Client: The target is a NeuB family protein from Leptospira: MHLLLSLKVPAIKIASGDITNKTLLLETAKSKLPVILSSGAADFFEVNRAISFLEKEGTDKLCLLHCVSLYPTPPEKTNLKVIETFKNLYPFPVGFSDHTIGNIAASIAVSLGACMIEKHFTLDRNLDGPDHEISANPEELKTVCENALIAWKMKGNGEKKPWPEEISGRFFGRRSLYADANGSPIALRPDLTQKIGTYLDSWEIEKTNGLESEPGKPFHV

The starting binder is a nanobody: QVQLQESGGGLVQPGGSLRLSCAASGSVSSIVRTGWYRQAPGKQREQVATITSGGGTNYADSVKGRFTISRDNAKNTVYLQMNSLKPEDTAVYYCNAYYLDSEGIVPESWGQGTQVTVSS

Predicted starting complex, target first:
């Protein structure tokens, strides 16, 4: 996934305020360019109506941004779970238009499945103008981008199994059972200098109806 | 409210074809997305194919090129054309729809399912 997508391909951004502008949506679809649609201040009906119209009129590459039109958006009103809702409804990419202060919301949005982040940018927050005080300066934007990439890497694939680097920890950290001279199970620390020894899984011992090893020697897999 | 009824399941030999139908009734103009899901015995339900109200489609990798989802708006019916069927396609197939209710929530409706069996 390309979380730090620059707009290398020409695309049309439809601002949240234009989501109800049928004439603009029609001209956008006729362009046959990729479309980025923002959803601020819109309910699901308005969002789906715009998407359905764009699709019917020929748009085939679309990205839908979850957006809250509060400047800034307080944390409790970000409703980032809408990103998951959009991913479940639509087959095209979903993103987040970030009007929050700081860098946390973008990383959470990525974790919920956003593949595009939009952020207001300014060279200097103290410049005159209505948007500068809520905009990211260059250093803040860099942090947002770096953290979003890290969040994307942290997602993984959801398979619960140990990494190879964890396996040696089983040897040192798991409780070990061995057969004594009479064949009875005993707890011994393995020889840690040689990484020799087999830990015993109590459920696996029960499956064998007891221990089947030579007295005083560890069990083998 | 949206109600869904599947039909068209049955027994078919490997390599054969079936067409499943999902007829919608009730508030059908409020449907956002319709999809087909399947569940084999002892397995989790999985998404097979979806179609949006605007006509956008999506397919599971395991069925791409073999299955086609389509819609007939006049009949309020979504179809799943299943070609080149394999034994691993054996499952109960469910139709699902997400729709927008009068409260602005997007609930889902499920059909009762139709059995597809692919057996030599």
């Amino acid at each position: 996934m390309h979380l730090l997508l620059s707009l290398k391909v020409p695309a049309i951004k439809i601002a949240s305020g234009d989501i109800t502008n049928k004439t603009l949506l029609l001209e956008t679809a006729k362009s046959k360019l990729p479309v980025i649609l923002s959803s601020g201040a819109a309910d699901f009906f308005e969002v789906n109506r715009a998407i359905s119209f764009l699709e019917k009129e020929g748009t085939d590459k679309l990205c839908l941004l979850h957006c809250v039109s509060l400047y800034p958006t307080p944390p409790e009103k970000t409703n980032l779970k809408v990103i998951e809702t959009f991913k479940n409804l639509y087959p095209f990419p979903v993103g987040f238009s970030d009007h929050t202060i700081g860098n946390i919301a973008a990383s959470i949005a990525v974790s919920l499945g956003a593949c595009m982040i939009e952020k207001h940018f300014t060279l200097d927050r103290n410049l005159d103008g209505p948007d500068h005080e809520i905009s990211a300066n260059p250093e803040e934007l860099k942090t947002v981008c770096e953290n979003a990439l890290i969040a994307w890497k942290m997602k993984g694939n959801g398979e619960k199994k140990p990494w190879p680097e964890e396996i040696s920890g089983r040897f040192f950290g798991r409780r070990s059972l061995y057969a004594d001279a009479n064949g009875s199970p005993i707890a011994l620390r393995p020889d840690l200098t040689q990484k020799i020894g087999t830990y015993l899984d109590s459920w696996e011992i029960e499956k064998t109806n007891g221990l089947e090893s030579e007295p005083g020697k560890p069990f083998h897999v | 409210q949206v109600q869904l009824q599947e039909s068209g399941g049955g027994l078919v030999q490997p390599g054969g074809s079936l067409r499943l139908s999902c007829a919608a009734s009730g508030s059908v103009s409020s449907i956002v997305r319709t999809g087909w899901y399947r569940q084999a015995p002892g397995k989790q339900r999985e998404q097979v194919a979806t179609i949006t109200s605007g006509g956008g489609t999506n397919y599971a990798d395991s069925v791409k090129g073999r299955f086609t989802i389509s819609r007939d708006n006049a009949k309020n019916t979504v179809y799943l054309q299943m070609n080149s069927l394999k034994p691993e396609d054996t499952a109960v197939y469910y139709c699902n729809a997400y729709y927008l209710d009068s409260e602005g929530i997007v609930p889902e409706s499920w059909g009762q399912g139709t059995q597809v069996t692919v057996s030599s």

Which site are we looking at?

Consultant: On the target, it comprises helical residues Phe44, Phe45, Asn48, Ser52, Glu55, Lys56, Thr85, Lys87, Asn88 and Leu89, plus loop residues Asp43, Tyr90 and Pro91. Numbering is sequential along each chain, with no antibody scheme. Every structure and binding outcome here is computed rather than measured. Each mutant is compared with the parent sequence, the best design so far.

Client: Could arginine 33 to glutamine in CDR1, with glycine 104 to histidine in CDR3, strengthen binding?

Consultant: Yes, the prediction improves, and this mutant becomes the parent sequence. The starting nanobody has no reliable placement on the target. Now its Gln33 hydrogen-bonds to the backbone of target Asn88 and Leu89, while its His104 hydrogen-bonds to target Asp43 and rests against Asp43 and Phe45. Either substitution, or both, could be responsible.

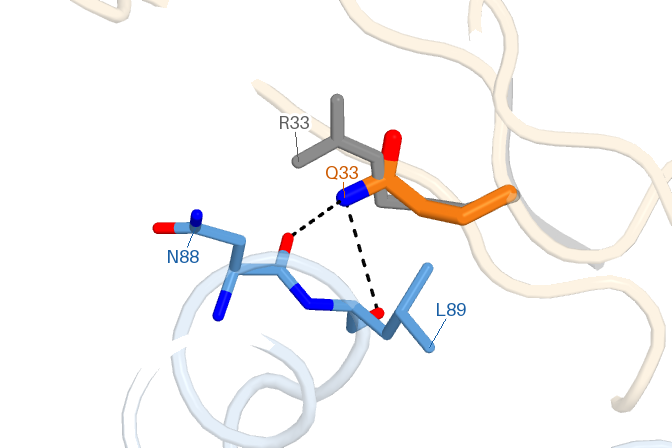
Arginine 33 to glutamine near target Asn88 and Leu89, with the old side chain gray, the new one orange and target residues blue. Throughout, dashed lines are the polar contacts of just the one model drawn; only those that persist from model to model count as bonds in the text.

Client: Does asparagine 58 to arginine, in CDR2, improve binding?

Consultant: Yes, predicted binding improves, and the substitution is kept. Binder Asn58 only lies against target Pro91. Arginine retains that contact and hydrogen-bonds to the backbone of target Lys87 and Tyr90. Its length and hydrogen-bond donors probably suit the backbone carbonyls there.

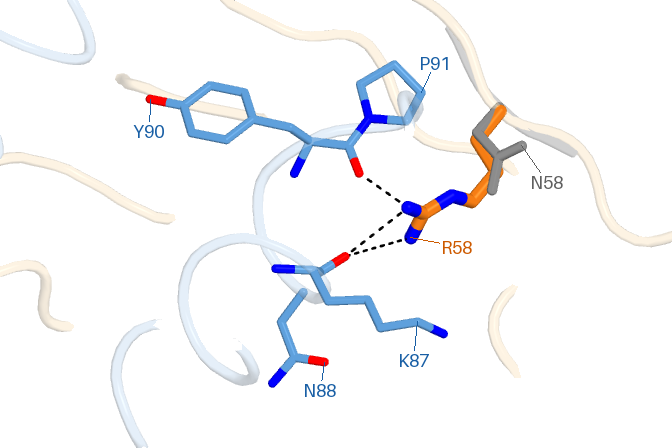
Asparagine 58 to arginine beside target Lys87, Asn88, Tyr90 and Pro91.

Client: Would the nanobody bind better or worse after serine 53 to alanine in CDR2 and leucine 100 to phenylalanine in CDR3?

Consultant: Worse, by prediction, so the parent sequence stays. Binder Ser53 hydrogen-bonds to target Asn48 and Ser52, whereas alanine, lacking a hydroxyl, only grazes Ser52 and Lys56. Binder Leu100 contacts target Phe44 and Phe45, but phenylalanine keeps only Phe45. Binder Val32 picks up Phe44, apparently without compensating. Either substitution could cause the decline.

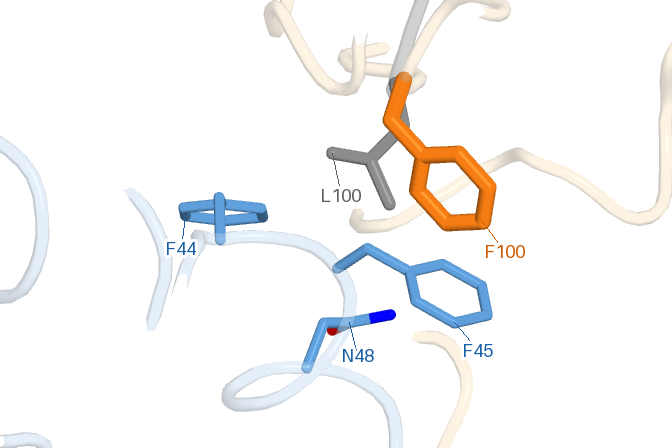
Leucine 100 to phenylalanine near target Phe44, Phe45 and Asn48.

Client: How would you categorise valine 28 to threonine in CDR1, together with serine 102 to glutamate and valine 106 to leucine in CDR3?

Consultant: Affinity-enhancing in the model, and all three carry forward. Binder positions 28 and 102 make no lasting target contact before or after. Binder Val106 touches target Phe44, and the longer leucine also reaches Leu89. Elsewhere, binder Gln33 gains packing with target Leu89 and binder Tyr98 a hydrogen bond to target Asn88, while binder Val32 and Thr52 lose target Tyr90 and Pro91, respectively. Fuller hydrophobic packing is a plausible explanation, but leucine is not tested alone.

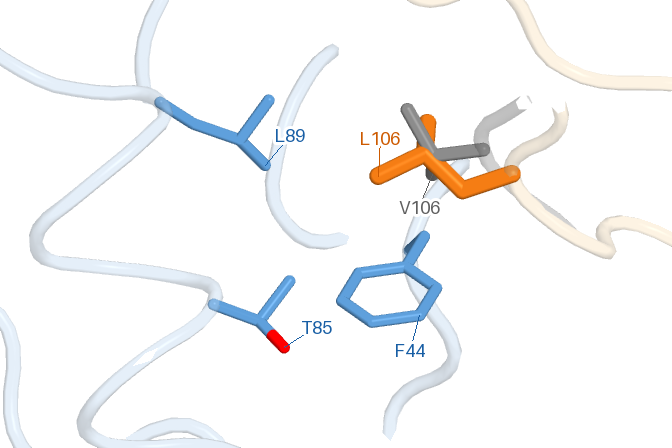
Valine 106 to leucine near target Phe44, Thr85 and Leu89.

Client: Could proline 107 to glutamate, in CDR3, boost affinity?

Consultant: Yes, it is predicted to, and it joins the parent sequence. Neither side chain engages the target consistently, though binder Val32 regains target Tyr90. Removing proline's backbone constraint may let the loop settle differently, but direct contacts don't explain the gain.

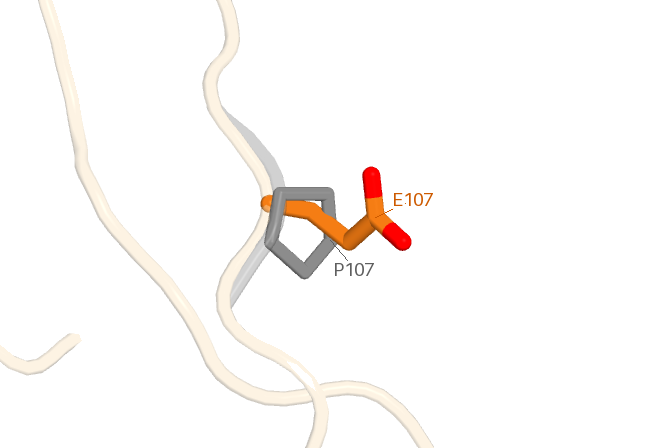
Proline 107 to glutamate, with no target residue close enough to draw.

Client: Does glycine 54 to alanine, in CDR2, improve binding?

Consultant: No, it makes predicted binding worse and is dropped. Binder Gly54 skims target Ser52, Glu55 and Lys56. Alanine presses against Ser52 and Glu55, but binder Thr52 and the backbone of binder Gly56 lose their hydrogen bonds to target Glu55. Even a methyl group seems to disturb this close fit.

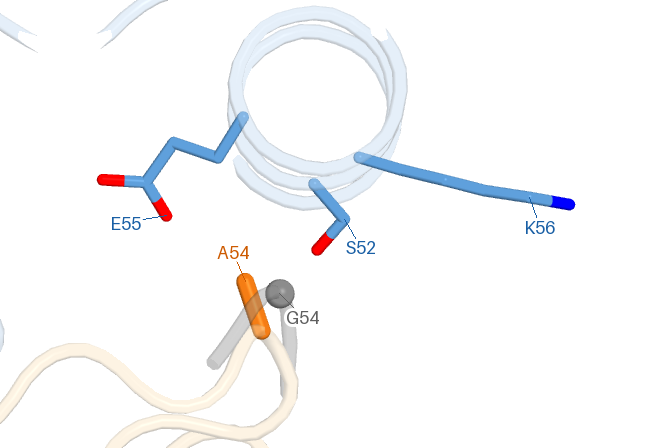
Glycine 54 to alanine beside target Ser52, Glu55 and Lys56.

Client: Is binding better or worse after glycine 55 to methionine in CDR2, plus tyrosine 98 to tryptophan and leucine 100 to tyrosine in CDR3?

Consultant: Worse in the model, so none is kept. Binder position 55 only brushes target Glu55 either way, and position 98 keeps its packing with target Leu89. Binder Tyr100 holds target Phe45 but loses Phe44, as phenylalanine does, hinting that leucine's branched shape fits better. Binder Arg58 also loses a backbone hydrogen bond it makes to target Asn88 in the parent sequence. No single substitution can be blamed.

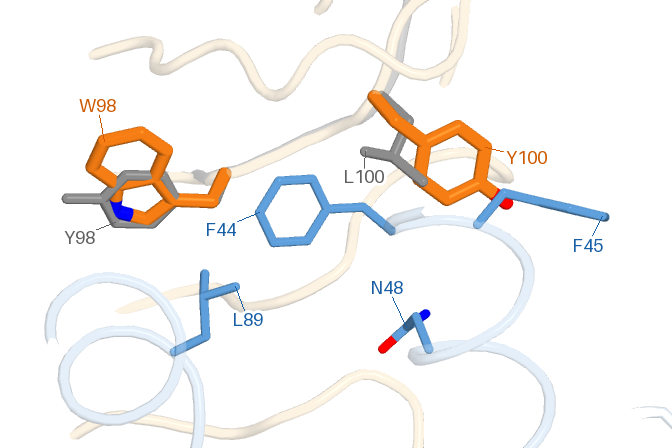
Leucine 100 to tyrosine and tyrosine 98 to tryptophan near target Phe44, Phe45, Asn48 and Leu89.

Client: Categorise threonine 57 to phenylalanine, in CDR2.

Consultant: Affinity-neutral by prediction, and the parent sequence stands. Both side chains have only glancing contact with target Pro91, so the ring finds little to grip. Binder Arg58 again loses its bond to the backbone of target Asn88, suggesting that this bond is dispensable.

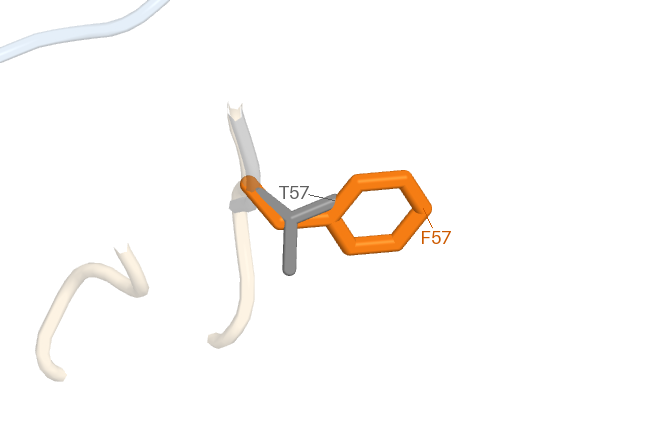
Threonine 57 to phenylalanine, with no target residue near enough to show.

Client: Could threonine 52 to arginine and serine 53 to glutamate, both in CDR2, strengthen binding?

Consultant: No, predicted binding falls sharply, and both are discarded. Binder Arg52 replaces threonine's hydrogen bond to target Glu55 with a salt bridge and still contacts target Tyr90. Binder Glu53 hydrogen-bonds to target Ser52 as well as Asn48, which serine already reaches. However, binder Val32 loses target Leu89 and Tyr90, and binder Gln33 loses its bond to the Leu89 backbone. The longer side chains may gain their polar contacts by displacing CDR1.

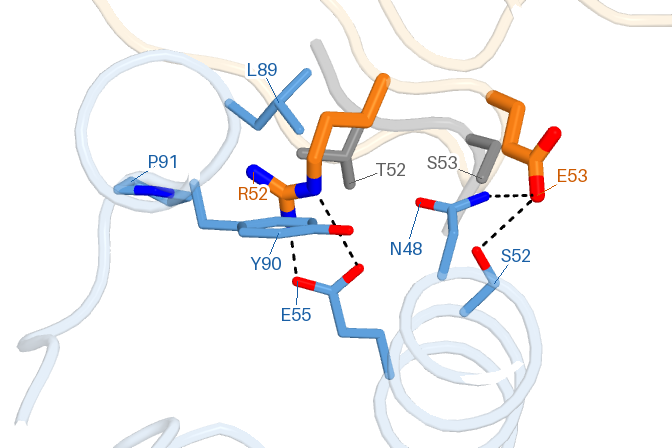
Threonine 52 to arginine and serine 53 to glutamate near target Asn48, Ser52, Glu55, Leu89, Tyr90 and Pro91.

Client: Does glutamine 33 to lysine, in CDR1, improve binding?

Consultant: No, the prediction is roughly neutral, so glutamine stays. Lysine keeps the packing with target Leu89 and the bond to the Asn88 backbone, but trades the Leu89 backbone bond for one to the Asn88 side chain. Binder Arg58 loses its bond to Asn88. Either flexible hydrogen-bond donor appears to serve.

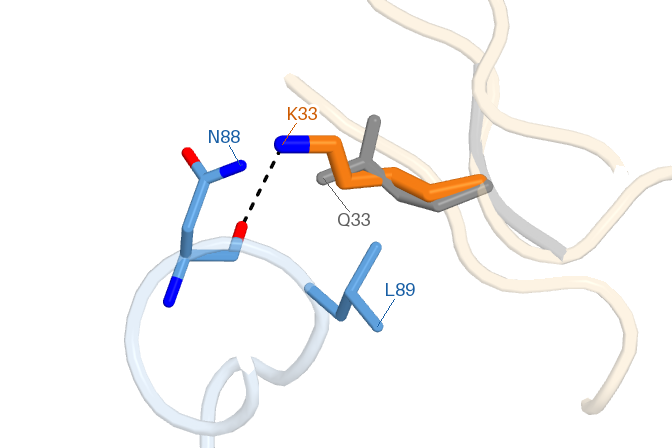
Glutamine 33 to lysine beside target Asn88 and Leu89.

Client: Would it bind better or worse after arginine 58 to tyrosine, in CDR2?

Consultant: Worse, according to the model, so arginine remains. Binder Arg58 hydrogen-bonds to the backbone of target Lys87, Asn88 and Tyr90 and lies against Pro91. Tyrosine loses those bonds and scarcely reaches Pro91. Since asparagine also fares worse, this position seems to reward arginine's reach and multiple donors.

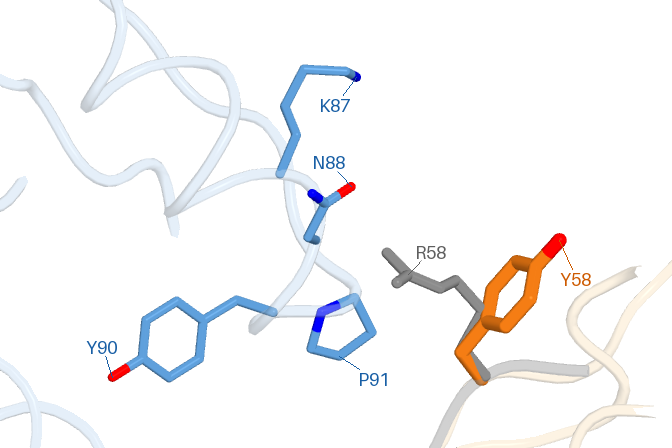
Arginine 58 to tyrosine beside target Lys87, Asn88, Tyr90 and Pro91.

Client: Which category fits tyrosine 98 to phenylalanine, in CDR3?

Consultant: Affinity-neutral, as computed, and the parent sequence is unchanged. Both rings sit against target Leu89, so the hydroxyl seems to add little.

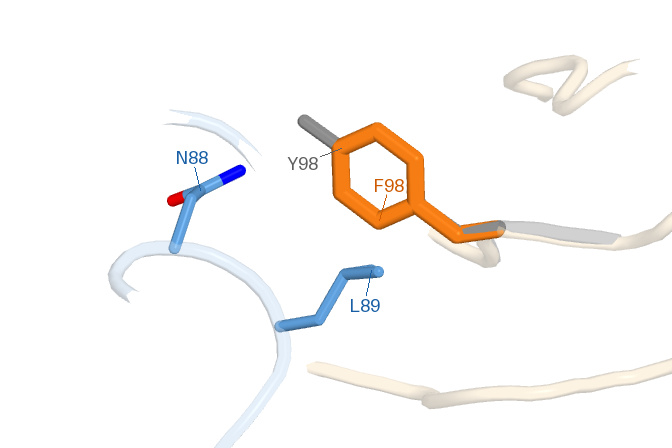
Tyrosine 98 to phenylalanine near target Asn88 and Leu89.

Client: Could isoleucine 31 to valine in CDR1, with leucine 106 to phenylalanine in CDR3, boost affinity?

Consultant: No, predicted affinity drops steeply, and neither is kept. Binder position 31 only grazes target Asn48 either way, and Phe106 contacts target Phe44 and Leu89 just as leucine does. The contacts leave the drop unexplained. The ring may fit poorly, or isoleucine may support CDR1.

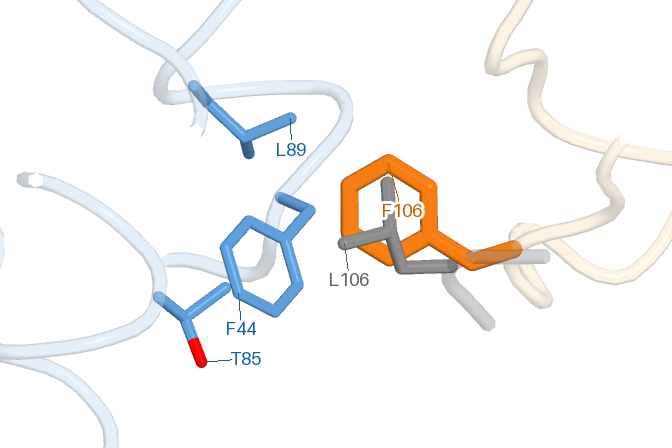
Leucine 106 to phenylalanine near target Phe44, Thr85 and Leu89.

Client: Does glycine 54 to arginine, in CDR2, improve binding?

Consultant: No, predicted binding is far worse, so glycine stays. Glycine lies lightly against target Ser52, Glu55 and Lys56, whereas the arginine mutant cannot be placed reliably at all. Taken with alanine, this suggests that the turn needs glycine's small size or backbone freedom.

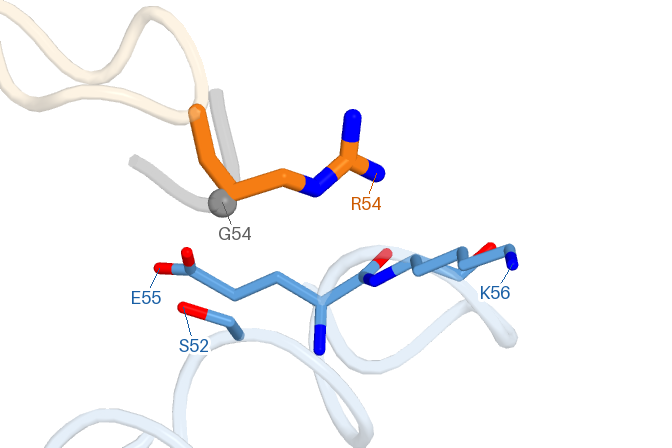
Glycine 54 to arginine beside target Ser52, Glu55 and Lys56.

Client: Which design is best overall?

Consultant: The one reached with proline 107 to glutamate: QVQLQESGGGLVQPGGSLRLSCAASGSTSSIVQTGWYRQAPGKQREQVATITSGGGTRYADSVKGRFTISRDNAKNTVYLQMNSLKPEDTAVYYCNAYYLDEEHILEESWGQGTQVTVSS

It also carries Thr28, Gln33, Arg58, Glu102, His104 and Leu106. Its predicted binding is far better than the starting nanobody's, with a confidently modelled interface.

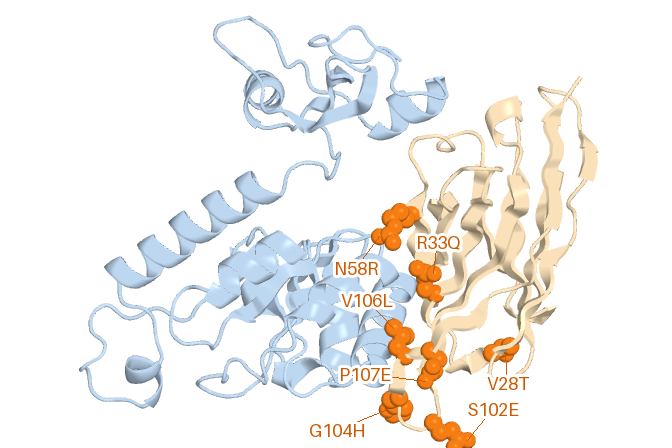
The final complex, with the target pale blue, the binder pale orange and side chains that differ from the start as orange spheres.

Client: So what does this target want from a binder?

Consultant: The predictions favor hydrophobic cover for target Phe44, Phe45, Leu89 and Tyr90, supplied by binder Val32, Leu100, Leu106 and a tyrosine or phenylalanine at 98. They favor hydrogen-bond donors for the target backbone from Lys87 to Tyr90: arginine at binder position 58, and glutamine or lysine at 33. Binder His104 offers a polar ring to target Asp43 and Phe45, and glutamate is preferred to proline at binder position 107.

Against target Asn48 and Glu55, they favor a compact CDR2, with small hydroxyl side chains at 52 and 53, glycine at 54 and a backbone hydrogen bond from Gly56. They disfavor alanine or arginine at 54 and tyrosine at 58. Long charged residues at 52 and 53 and aromatic rings at 100 or 106 also look best avoided, although that evidence comes only from combined substitutions.